The target was the ribosomal processing cysteine protease Prp from an unclassified Veillonella.

Target sequence: MTHIDVKRNRLGQIVECYFRGHAEAGPYGEDIVCAAISMLSQTSILGLHEVAKQSMEYHIEDGELDILLSEPITERGQTILETMLLGIKNVADQYSDFVRVSEQ

Starting nanobody, numbered sequentially along the chain: QVKLEESGGGSVQAGGSLRLSCAASGHTDSIFYMGWFRQVPGKEREGVARIIRRSGRTWYADSVRDRFTISQDNAKNTVYLQMNSLKLEDTAIYYCTLRESSKGGLKLSGNVWGQGTQVTVSS

Folding the sequences together gives this model.
């Protein structure tokens, strides 16, 4: 099961994202759910860093990924993160035994 | 370069408490999280607790949840592990660790490790 925890500030902006665990949605080398979540999260880090120029700290390791935004919070960064979250929720809707999203 | 120094280990009877400390020194500007692993000889290291420096968000292994508490004093670059209700199975070498924030791209970072401090729980 992959858990995605999303924290929003009082303005409703996404400020923190935490990814934990592996989806385990397939046999050896065929976990397409894990691959989809990994691409969404890592592409979003690249987008935040290179396209939005959003100030942030992030960390990637096996089975774990953390994104913490720094002020100023940019509209382009929010567009990237909201798009990422839509994609993750779409995967979670289709593979609910393997992906869970919690928002705060 | 970053160095870690653990302290506070020792022997205690089951049901007792210990508090571990770990101070980071050197170039500490990019610390993302600090935490603790433990190792029983002949077994792999297992994660115990972590705290993200900026957010204060914590994680605990299921075997220690509600008994151990990790905390930080960022002015001193130090984390503490309060270990309550200690059990025989908590006997291990406890290693402090840290991980730095990633810098540019999708670069994976590695852990920095302390020397370890022995915790021994006896009946």
């Amino acid at each position: 099961m992959t858990h995605i925890d999303v924290k929003r500030n009082r303005l409703g902006q996404i400020v923190e994202c935490y990814f934990r665990g592996h989806a385990e949605a397939g046999p050896y080398g065929e976990d397409i759910v894990c691959a989809a979540i990994s691409m969404l999260s890592q592409t979003s880090i690249l987008g935040l860093h290179e396209v939005a120029k959003q100030s942030m700290e992030y960390h990637i390791e096996d089975g774990e990924l953390d994104i913490l935004l720094s002020e100023p919070i940019t509209e382009r960064g929010q567009t990237i993160l909201e798009t990422m979250l839509l994609g993750i929720k779409n995967v979670a809707d289709q593979y609910s035994d393997f992906v869970r999203v919690s928002e705060q | 370069q970053v160095k870690l120094e653990e302290s506070g280990g020792g022997s205690v009877q089951a049901g007792g408490s210990l508090r571990l400390s770990c101070a980071a020194s050197g170039h500490t500007d990019s610390i993302f999280y600090m935490g603790w692993f433990r190792q029983v000889p002949g077994k792999e290291r297992e994660g115990v607790a972590r705290i993200i420096r900026r957010s204060g968000r914590t994680w605990y292994a299921d075997s220690v949840r509600d008994r151990f508490t990790i905390s930080q004093d960022n002015a001193k670059n130090t984390v503490y592990l309060q270990m309550n209700s200690l059990k025989l199975e908590d006997t291990a070498i406890y290693y402090c660790t840290l991980r730095e924030s990633s810098k540019g791209g999708l670069k994976l970072s590695g852990n920095v490790w302390g020397q370890g401090t022995q915790v021994t729980v006896s009946s």

All structures and outcomes here were computed, not measured in an experiment.

Trial 1 changed the binder's Y to F at position 33 in CDR1 and S to R at position 109 in CDR3. Y33 had rested against target H59 and hydrogen-bonded to E61, while S109 had only grazed target H59 and I60. In terms of predicted binding, the pair was a step backward from the starting design, which remained the running best. The variant could not be placed reliably on the target. A long arginine may have been awkward at position 109, but the two effects could not be separated.

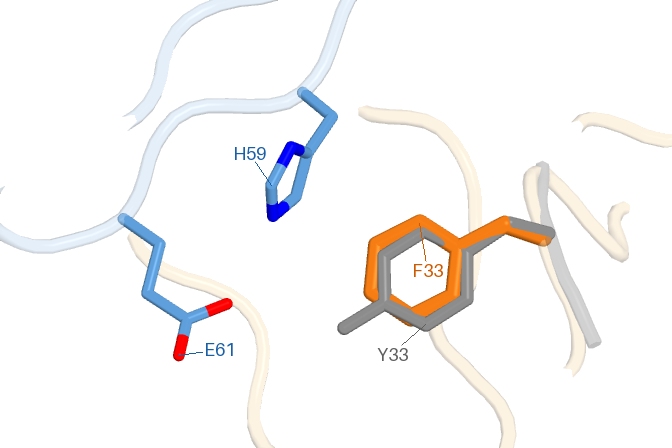
Y to F at binder position 33 beside target H59 and E61, with the old side chain gray, the new one orange and target residues blue. The close-ups each come from a single predicted structure, whose polar contacts are dashed; the discussion ignores those that don't recur across predictions.

Trial 2 changed G to Y at position 104 in CDR3, where the glycine backbone had hydrogen-bonded to target Y58. This left the binder's modelled hold looser, and the glycine stayed. No dependable bound structure emerged. Glycine takes little room and permits unusual backbone angles, so an aromatic ring plausibly crowded the site or distorted the loop.

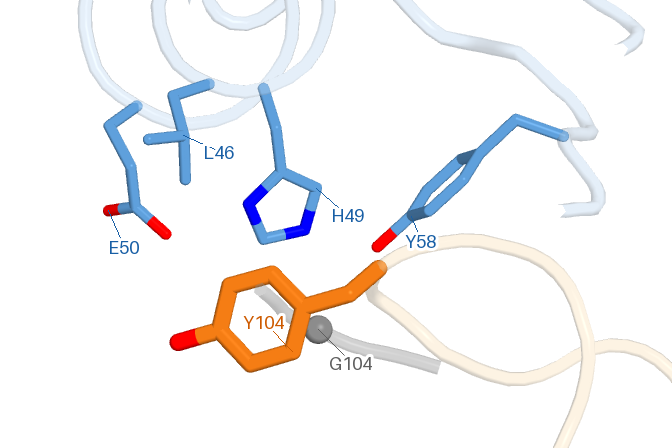
G to Y at position 104, overlaid on the earlier pose near target L46, H49, E50 and Y58.

Trial 3 changed N to S at position 111, a CDR3 site with no persistent target contact. In this variant the predicted hold was stronger, and it became the running best. The serine did not engage the target either, but nearby binder S109 gained hydrogen bonds to the backbone of target I60, while binder R99 stopped leaning on target H59. The benefit was probably indirect, with the smaller residue letting the loop settle against the target strand.

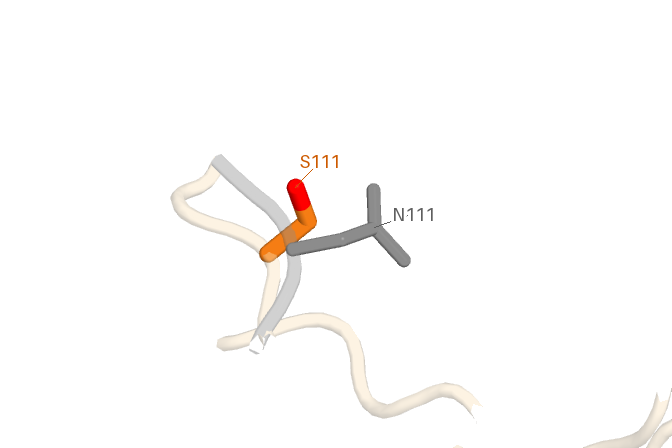
N to S at position 111, with no target residue near enough to draw.

Trial 4 changed I to A at position 52 and S to Y at position 55, both in CDR2. The isoleucine had lain against target Y18, and the serine had hydrogen-bonded to it. With these changes introduced, the computed verdict was severe impairment, and both were dropped. The binder's placement became uncertain. Removing nonpolar surface at one site while adding bulk at the other may have spoiled the fit around Y18.

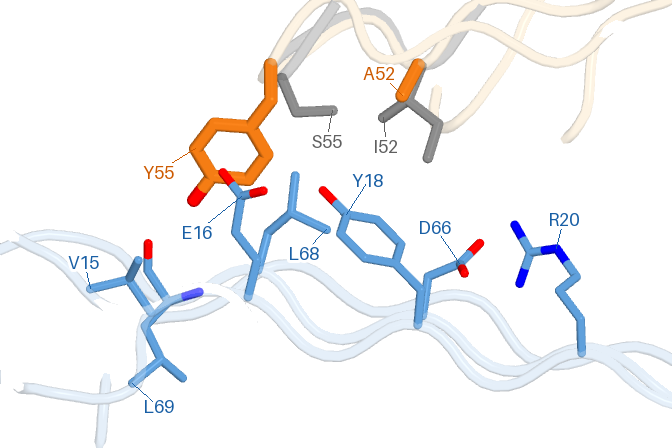
I to A at position 52 and S to Y at position 55, overlaid on the earlier pose near target E16, Y18, D66 and L68.

Trial 5 changed R to Y at position 54 in CDR2, along with G to P at position 105 and L to I at position 106 in CDR3. R54 had touched target L68 and hydrogen-bonded to S70 and the backbone of L68 and L69. The binder's G105 backbone had bonded to target Y58, and L106 had nestled among target Q42, I45, L46 and I60. With this set included, the binder was predicted to fall far short of the running best, which was retained. No trustworthy pose was found. Lost arginine bonds or isoleucine's different branching could have mattered, but no single change could be blamed.

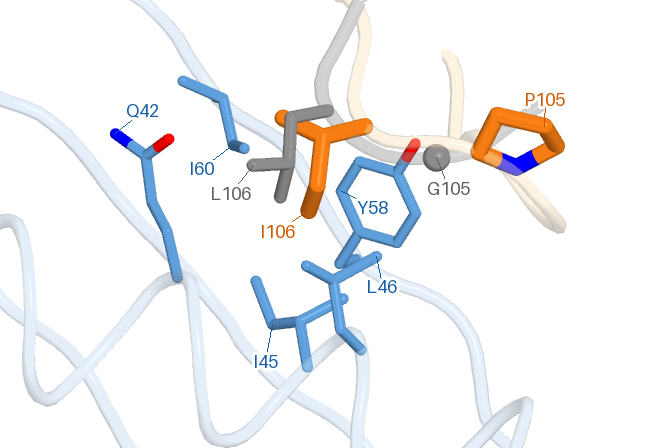
G to P at position 105 and L to I at position 106, with target Q42, I45, L46, Y58 and I60.

Trial 6 changed R to Y at position 57 in CDR2 and K to R at position 103 in CDR3. R57 had lain across target D5 and Y18, forming a salt bridge with D5, whereas K103 had merely brushed target Y58. For predicted binding, this was an improvement, and both changes were carried forward. Y57 kept the packing and replaced the salt bridge with a hydrogen bond, and binder I52 reached target D66. R103 made no lasting contact. A flat ring with a polar tip seemed to suit this mixed aromatic and acidic patch, although the tyrosine was not tested alone.

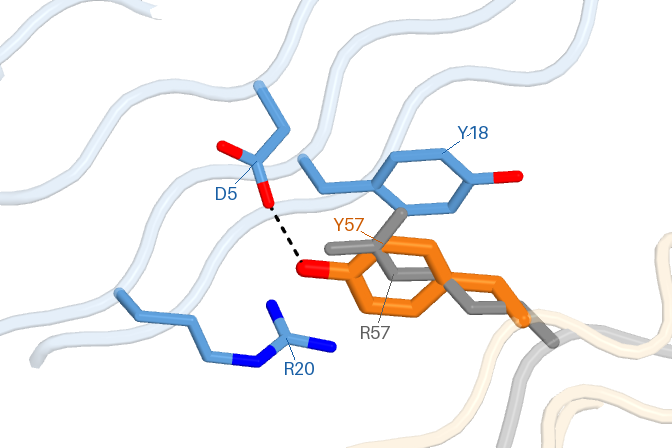
R to Y at position 57, with target D5, Y18 and R20.

Trial 7 changed F to Y at position 32 in CDR1 and L to F at position 106. F32 had been surrounded by target E57, Y58, H59, D66 and L68, and L106 by target Q42, I45, L46 and I60. The pair left the expected hold far looser and was discarded. The bound arrangement was unresolved. Both changes enlarged well-packed side chains, so crowding at either site was a reasonable explanation.

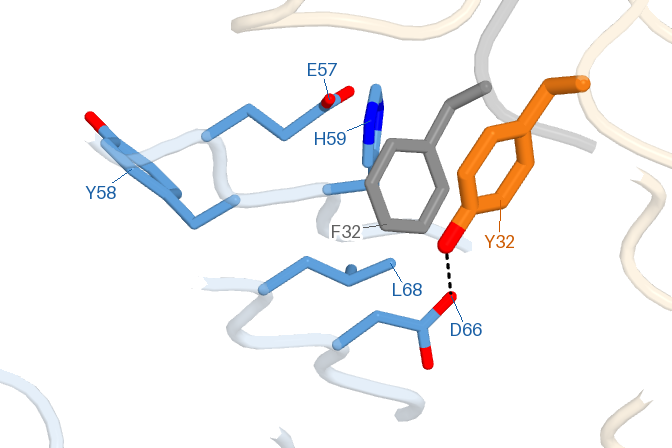
F to Y at position 32, with target E57, Y58, H59, D66 and L68.

Trial 8 changed Y to F at position 57 and G to F at position 105. Y57 had covered target D5 and Y18 and hydrogen-bonded to D5, while the G105 backbone had bonded to target Y58. In this variant the modelled hold was much weaker, so the running best stood. F57 kept the packing but had no hydroxyl for D5. F105 met target I45, L46 and H49 but lost its bond to Y58, which bonded to the binder's L106 backbone instead. The added nonpolar contact apparently could not offset the missing hydroxyl, an altered loop, or both.

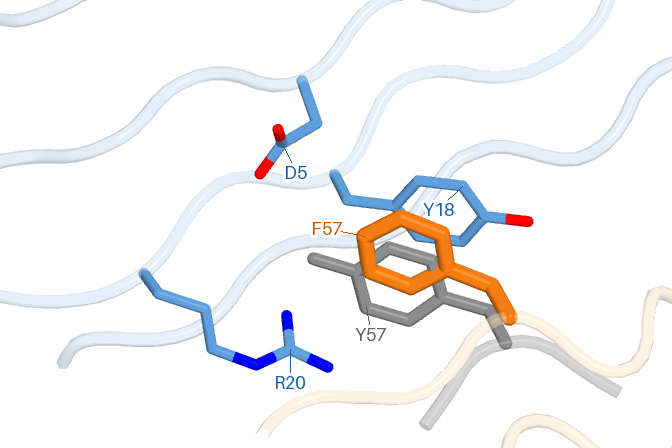
Y to F at position 57, with target D5, Y18 and R20.

Trial 9 changed S to T at position 101, G to E at position 104 and L to P at position 106, all in CDR3. S101 had skimmed target E57 and Y58, G104 now only brushed Y58, and L106 still sat against target Q42, I45, L46 and I60. The predicted verdict for binding was a large impairment, and none was kept. Without a reliable structure the cause stayed open, though replacing a flexible glycine and exchanging leucine for rigid proline could each have reshaped the loop.

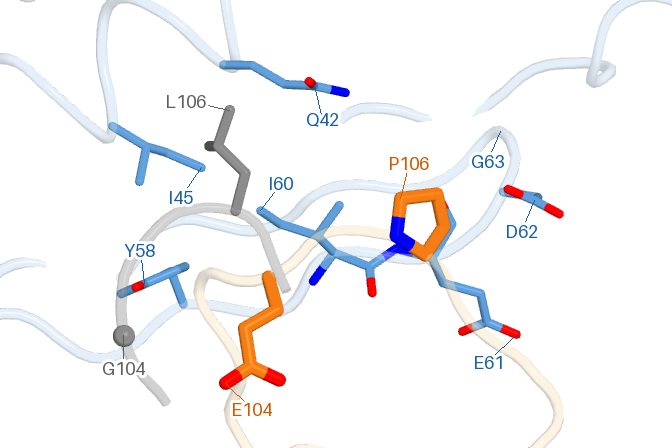
G to E at position 104 and L to P at position 106, overlaid on the earlier pose near target Q42, I45, Y58 and I60.

Trial 10 changed Y to S at position 33 and L to N at position 108 in CDR3. Y33 had contacted target H59 and hydrogen-bonded to E61, and L108 had rested on target I60 and E61. With both included, the binder was expected to track the running best closely, and it did not replace it. S33 made no steady contact, and N108 retained only target E61. Elsewhere, target E64 switched its salt bridge from binder R50 to R99, and binder R54 and Y57 gained packing. Either the lost contacts were dispensable or these rearrangements compensated.

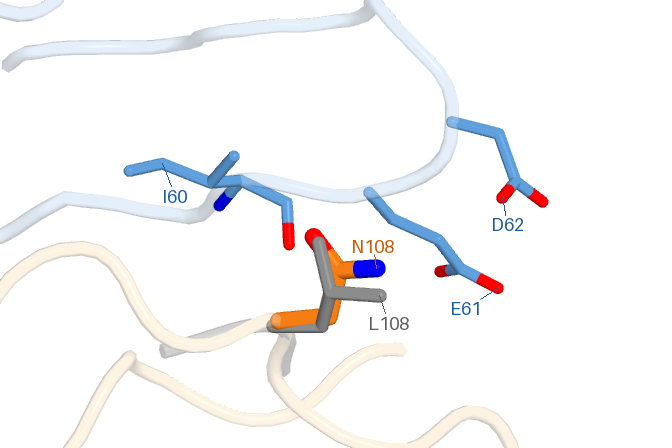
L to N at position 108, with target I60, E61 and D62.

Trial 11 changed Y to F at position 57, S to T at position 101 and L to D at position 106. Y57 had engaged target D5 and Y18, S101 had grazed target E57 and Y58, and L106 had spanned target Q42, I45, L46 and I60. In terms of computed binding, this was a long step backward, and it was rejected. T101 rested on target E57, but F57 lacked the hydrogen bond to D5, and D106 left the leucine's site and only brushed target Y58. A carboxylate is costly to bury against nonpolar residues, which probably contributed.

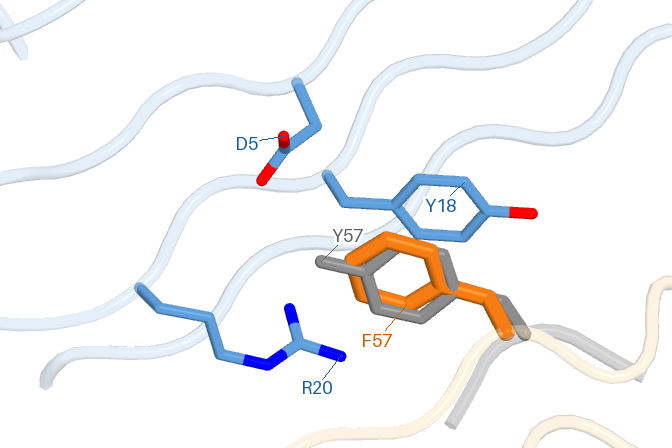
Y to F at position 57 beside target D5, Y18 and R20.

Trial 12 changed R to P at position 99 in CDR3, where the arginine had lain along target H59 and E61 and formed a salt bridge with E61. This change alone left the predicted hold much looser, so arginine stayed. No convincing complex was obtained. Proline removed a positive charge facing an acidic surface and restricted the backbone near the base of the loop, and either could explain the loss.

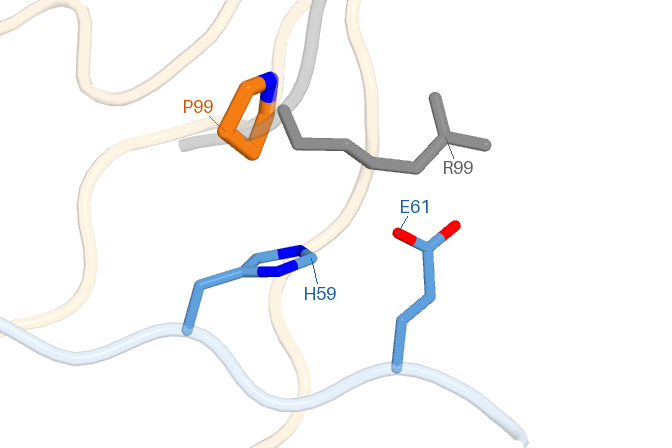
R to P at position 99, with target H59 and E61.

Trial 13 changed S to V at position 102, G to P at position 105 and K to R at position 107, all in CDR3. S102 had touched target Y58, paired with its backbone and hydrogen-bonded to the I60 backbone. G105 had bonded to target Y58, and K107 had scarcely reached target I60. In this variant the computed hold was stronger, making it the running best. V102 lost the I60 bond, but both it and P105 preserved their links to Y58, and the R107 backbone added another. Binder Y57 also gained a hydrogen bond to target R20. Valine favors extended backbones and proline limits motion, so together they may have steadied the loop. The result also suggested that this proline alone did not explain trial 5.

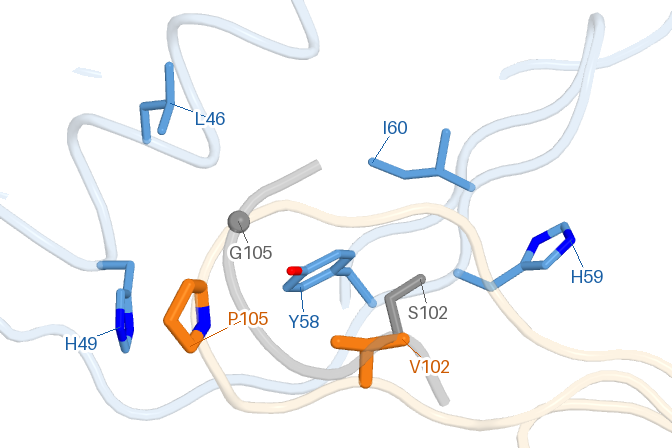
S to V at position 102 and G to P at position 105, with target L46, H49, Y58, H59 and I60.

Trial 14 changed Y to S at position 33, L to S at position 106 and S to L at position 109. Y33 had touched target H59. L106 had packed against target I45, L46 and I60, with a backbone bond to Y58. S109 had touched target H59 and hydrogen-bonded to the I60 backbone. Once these were introduced, the modelled verdict was heavy impairment, and the running best was unchanged. Neither new serine held a contact, and L109 lay on target I60 and E61 without the former bonds. Since S33 had been tolerated in trial 10, the CDR3 changes were the likelier cause.

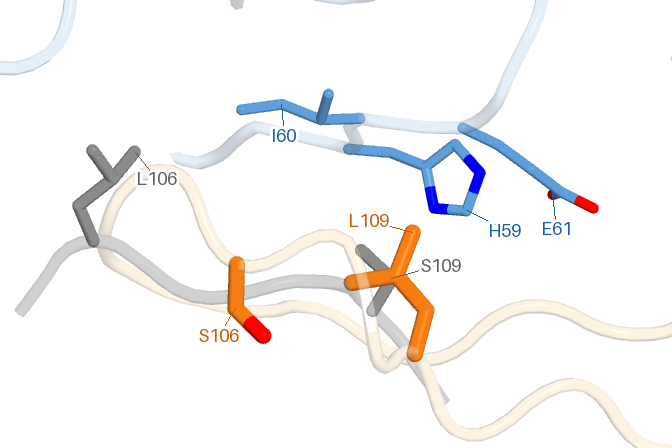
L to S at position 106 and S to L at position 109 near target H59, I60 and E61, with the old binder overlaid on the new pose.

Trial 15 changed S to A at position 101 and L to R at position 108. S101 had hydrogen-bonded to target E57, and L108 had leaned on target I60. With this pair included, the binder was predicted to outbind the running best, and it took its place. A101 lay against target E57, while R108 formed salt bridges with target E61 and D62. Matching this acidic stretch with a positive charge probably outweighed the lost hydrogen bond and I60 packing, although the alanine's share was unknown.

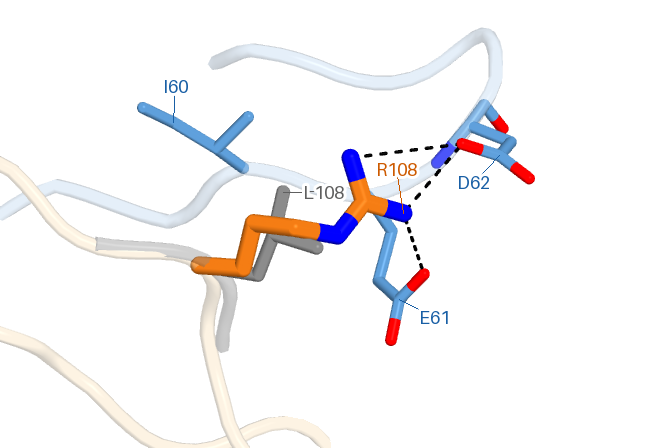
L to R at position 108, with target I60, E61 and D62.

Trial 16 changed V to Y at position 102, where valine had rested on target Y58 and paired with its backbone. For expected binding, this was a major setback, and valine was retained. Tyrosine kept both interactions, but the binder's L106 backbone lost its bond to Y58, while CDR2 gained contacts. The large ring may have strained the loop, though the contacts did not explain so big a loss.

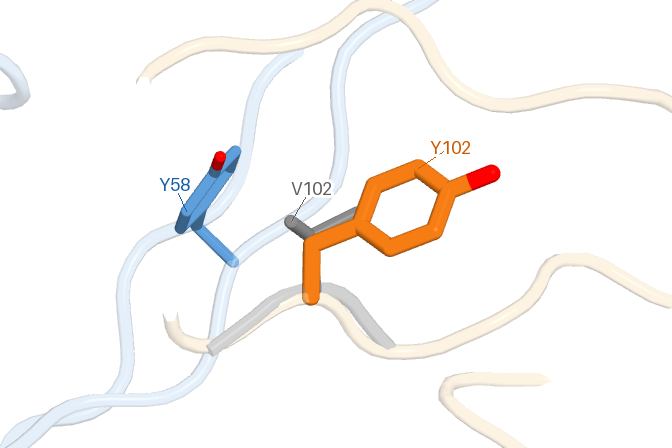
V to Y at position 102, with target Y58.

Trial 17 changed F to R at position 32 and L to S at position 106. F32 had sat among target E57, Y58, H59, D66 and L68, and L106 had covered target I45 and L46 while its backbone bonded to Y58. The changes left the predicted hold far looser and were not adopted. The variant had no well-defined position on the target. Replacing two hydrophobic residues with polar ones probably removed important packing.

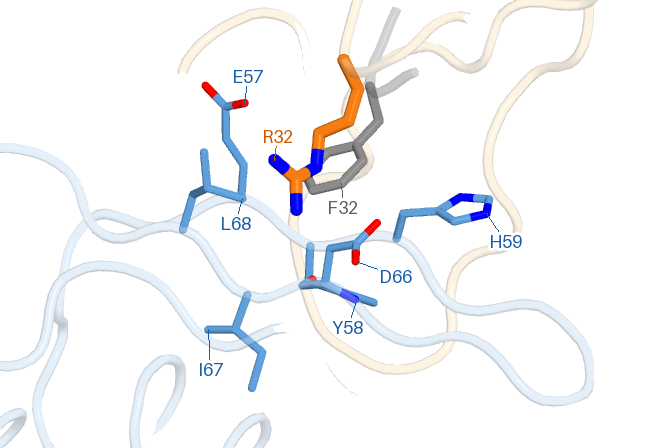
F to R at position 32, with target E57, Y58, H59, D66 and L68.

The best design overall came from trial 15 and carried the changes from trials 3, 6, 13 and 15. Its interface was confidently modelled, and it was predicted to bind far better than the starting nanobody.

Final sequence: QVKLEESGGGSVQAGGSLRLSCAASGHTDSIFYMGWFRQVPGKEREGVARIIRRSGYTWYADSVRDRFTISQDNAKNTVYLQMNSLKLEDTAIYYCTLREAVRGPLRRSGSVWGQGTQVTVSS

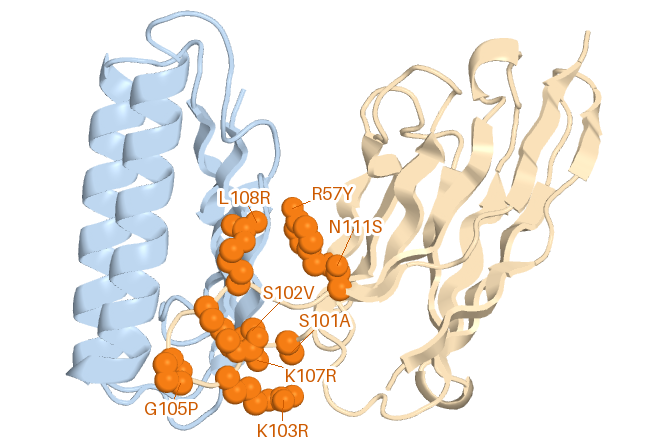
The final complex, with the target pale blue, the binder pale orange and side chains that differ from the start as orange spheres.

Taken together, the predictions favored a CDR3 that followed the target strand from E57 to E61, with backbone hydrogen bonds to Y58 and I60. Compact binder residues suited this arrangement: A101, V102, G104, P105 and S109, supported by S111 away from the interface. They also favored positive charge facing the target's acids, with binder R54 and R103 at E57, R108 at E61 and D62, and R50 and R99 at E64.

Binder F32 on the target strands and L106 against the helix at I45 and L46 appeared to be hydrophobic anchors. Every variant that replaced either fared far worse, although each carried other changes too. Around target Y18, the favored binder residues were nonpolar I52, small polar S55 and Y57, whose ring provided packing and whose hydroxyl could reach target D5 and R20.

The predictions argued most directly against tyrosine at binder positions 102 and 104 and proline at 99, each tested alone. Less directly, they argued against resizing the anchors or making them polar, removing the hydroxyl at 57, and placing a large side chain at 105 or 109.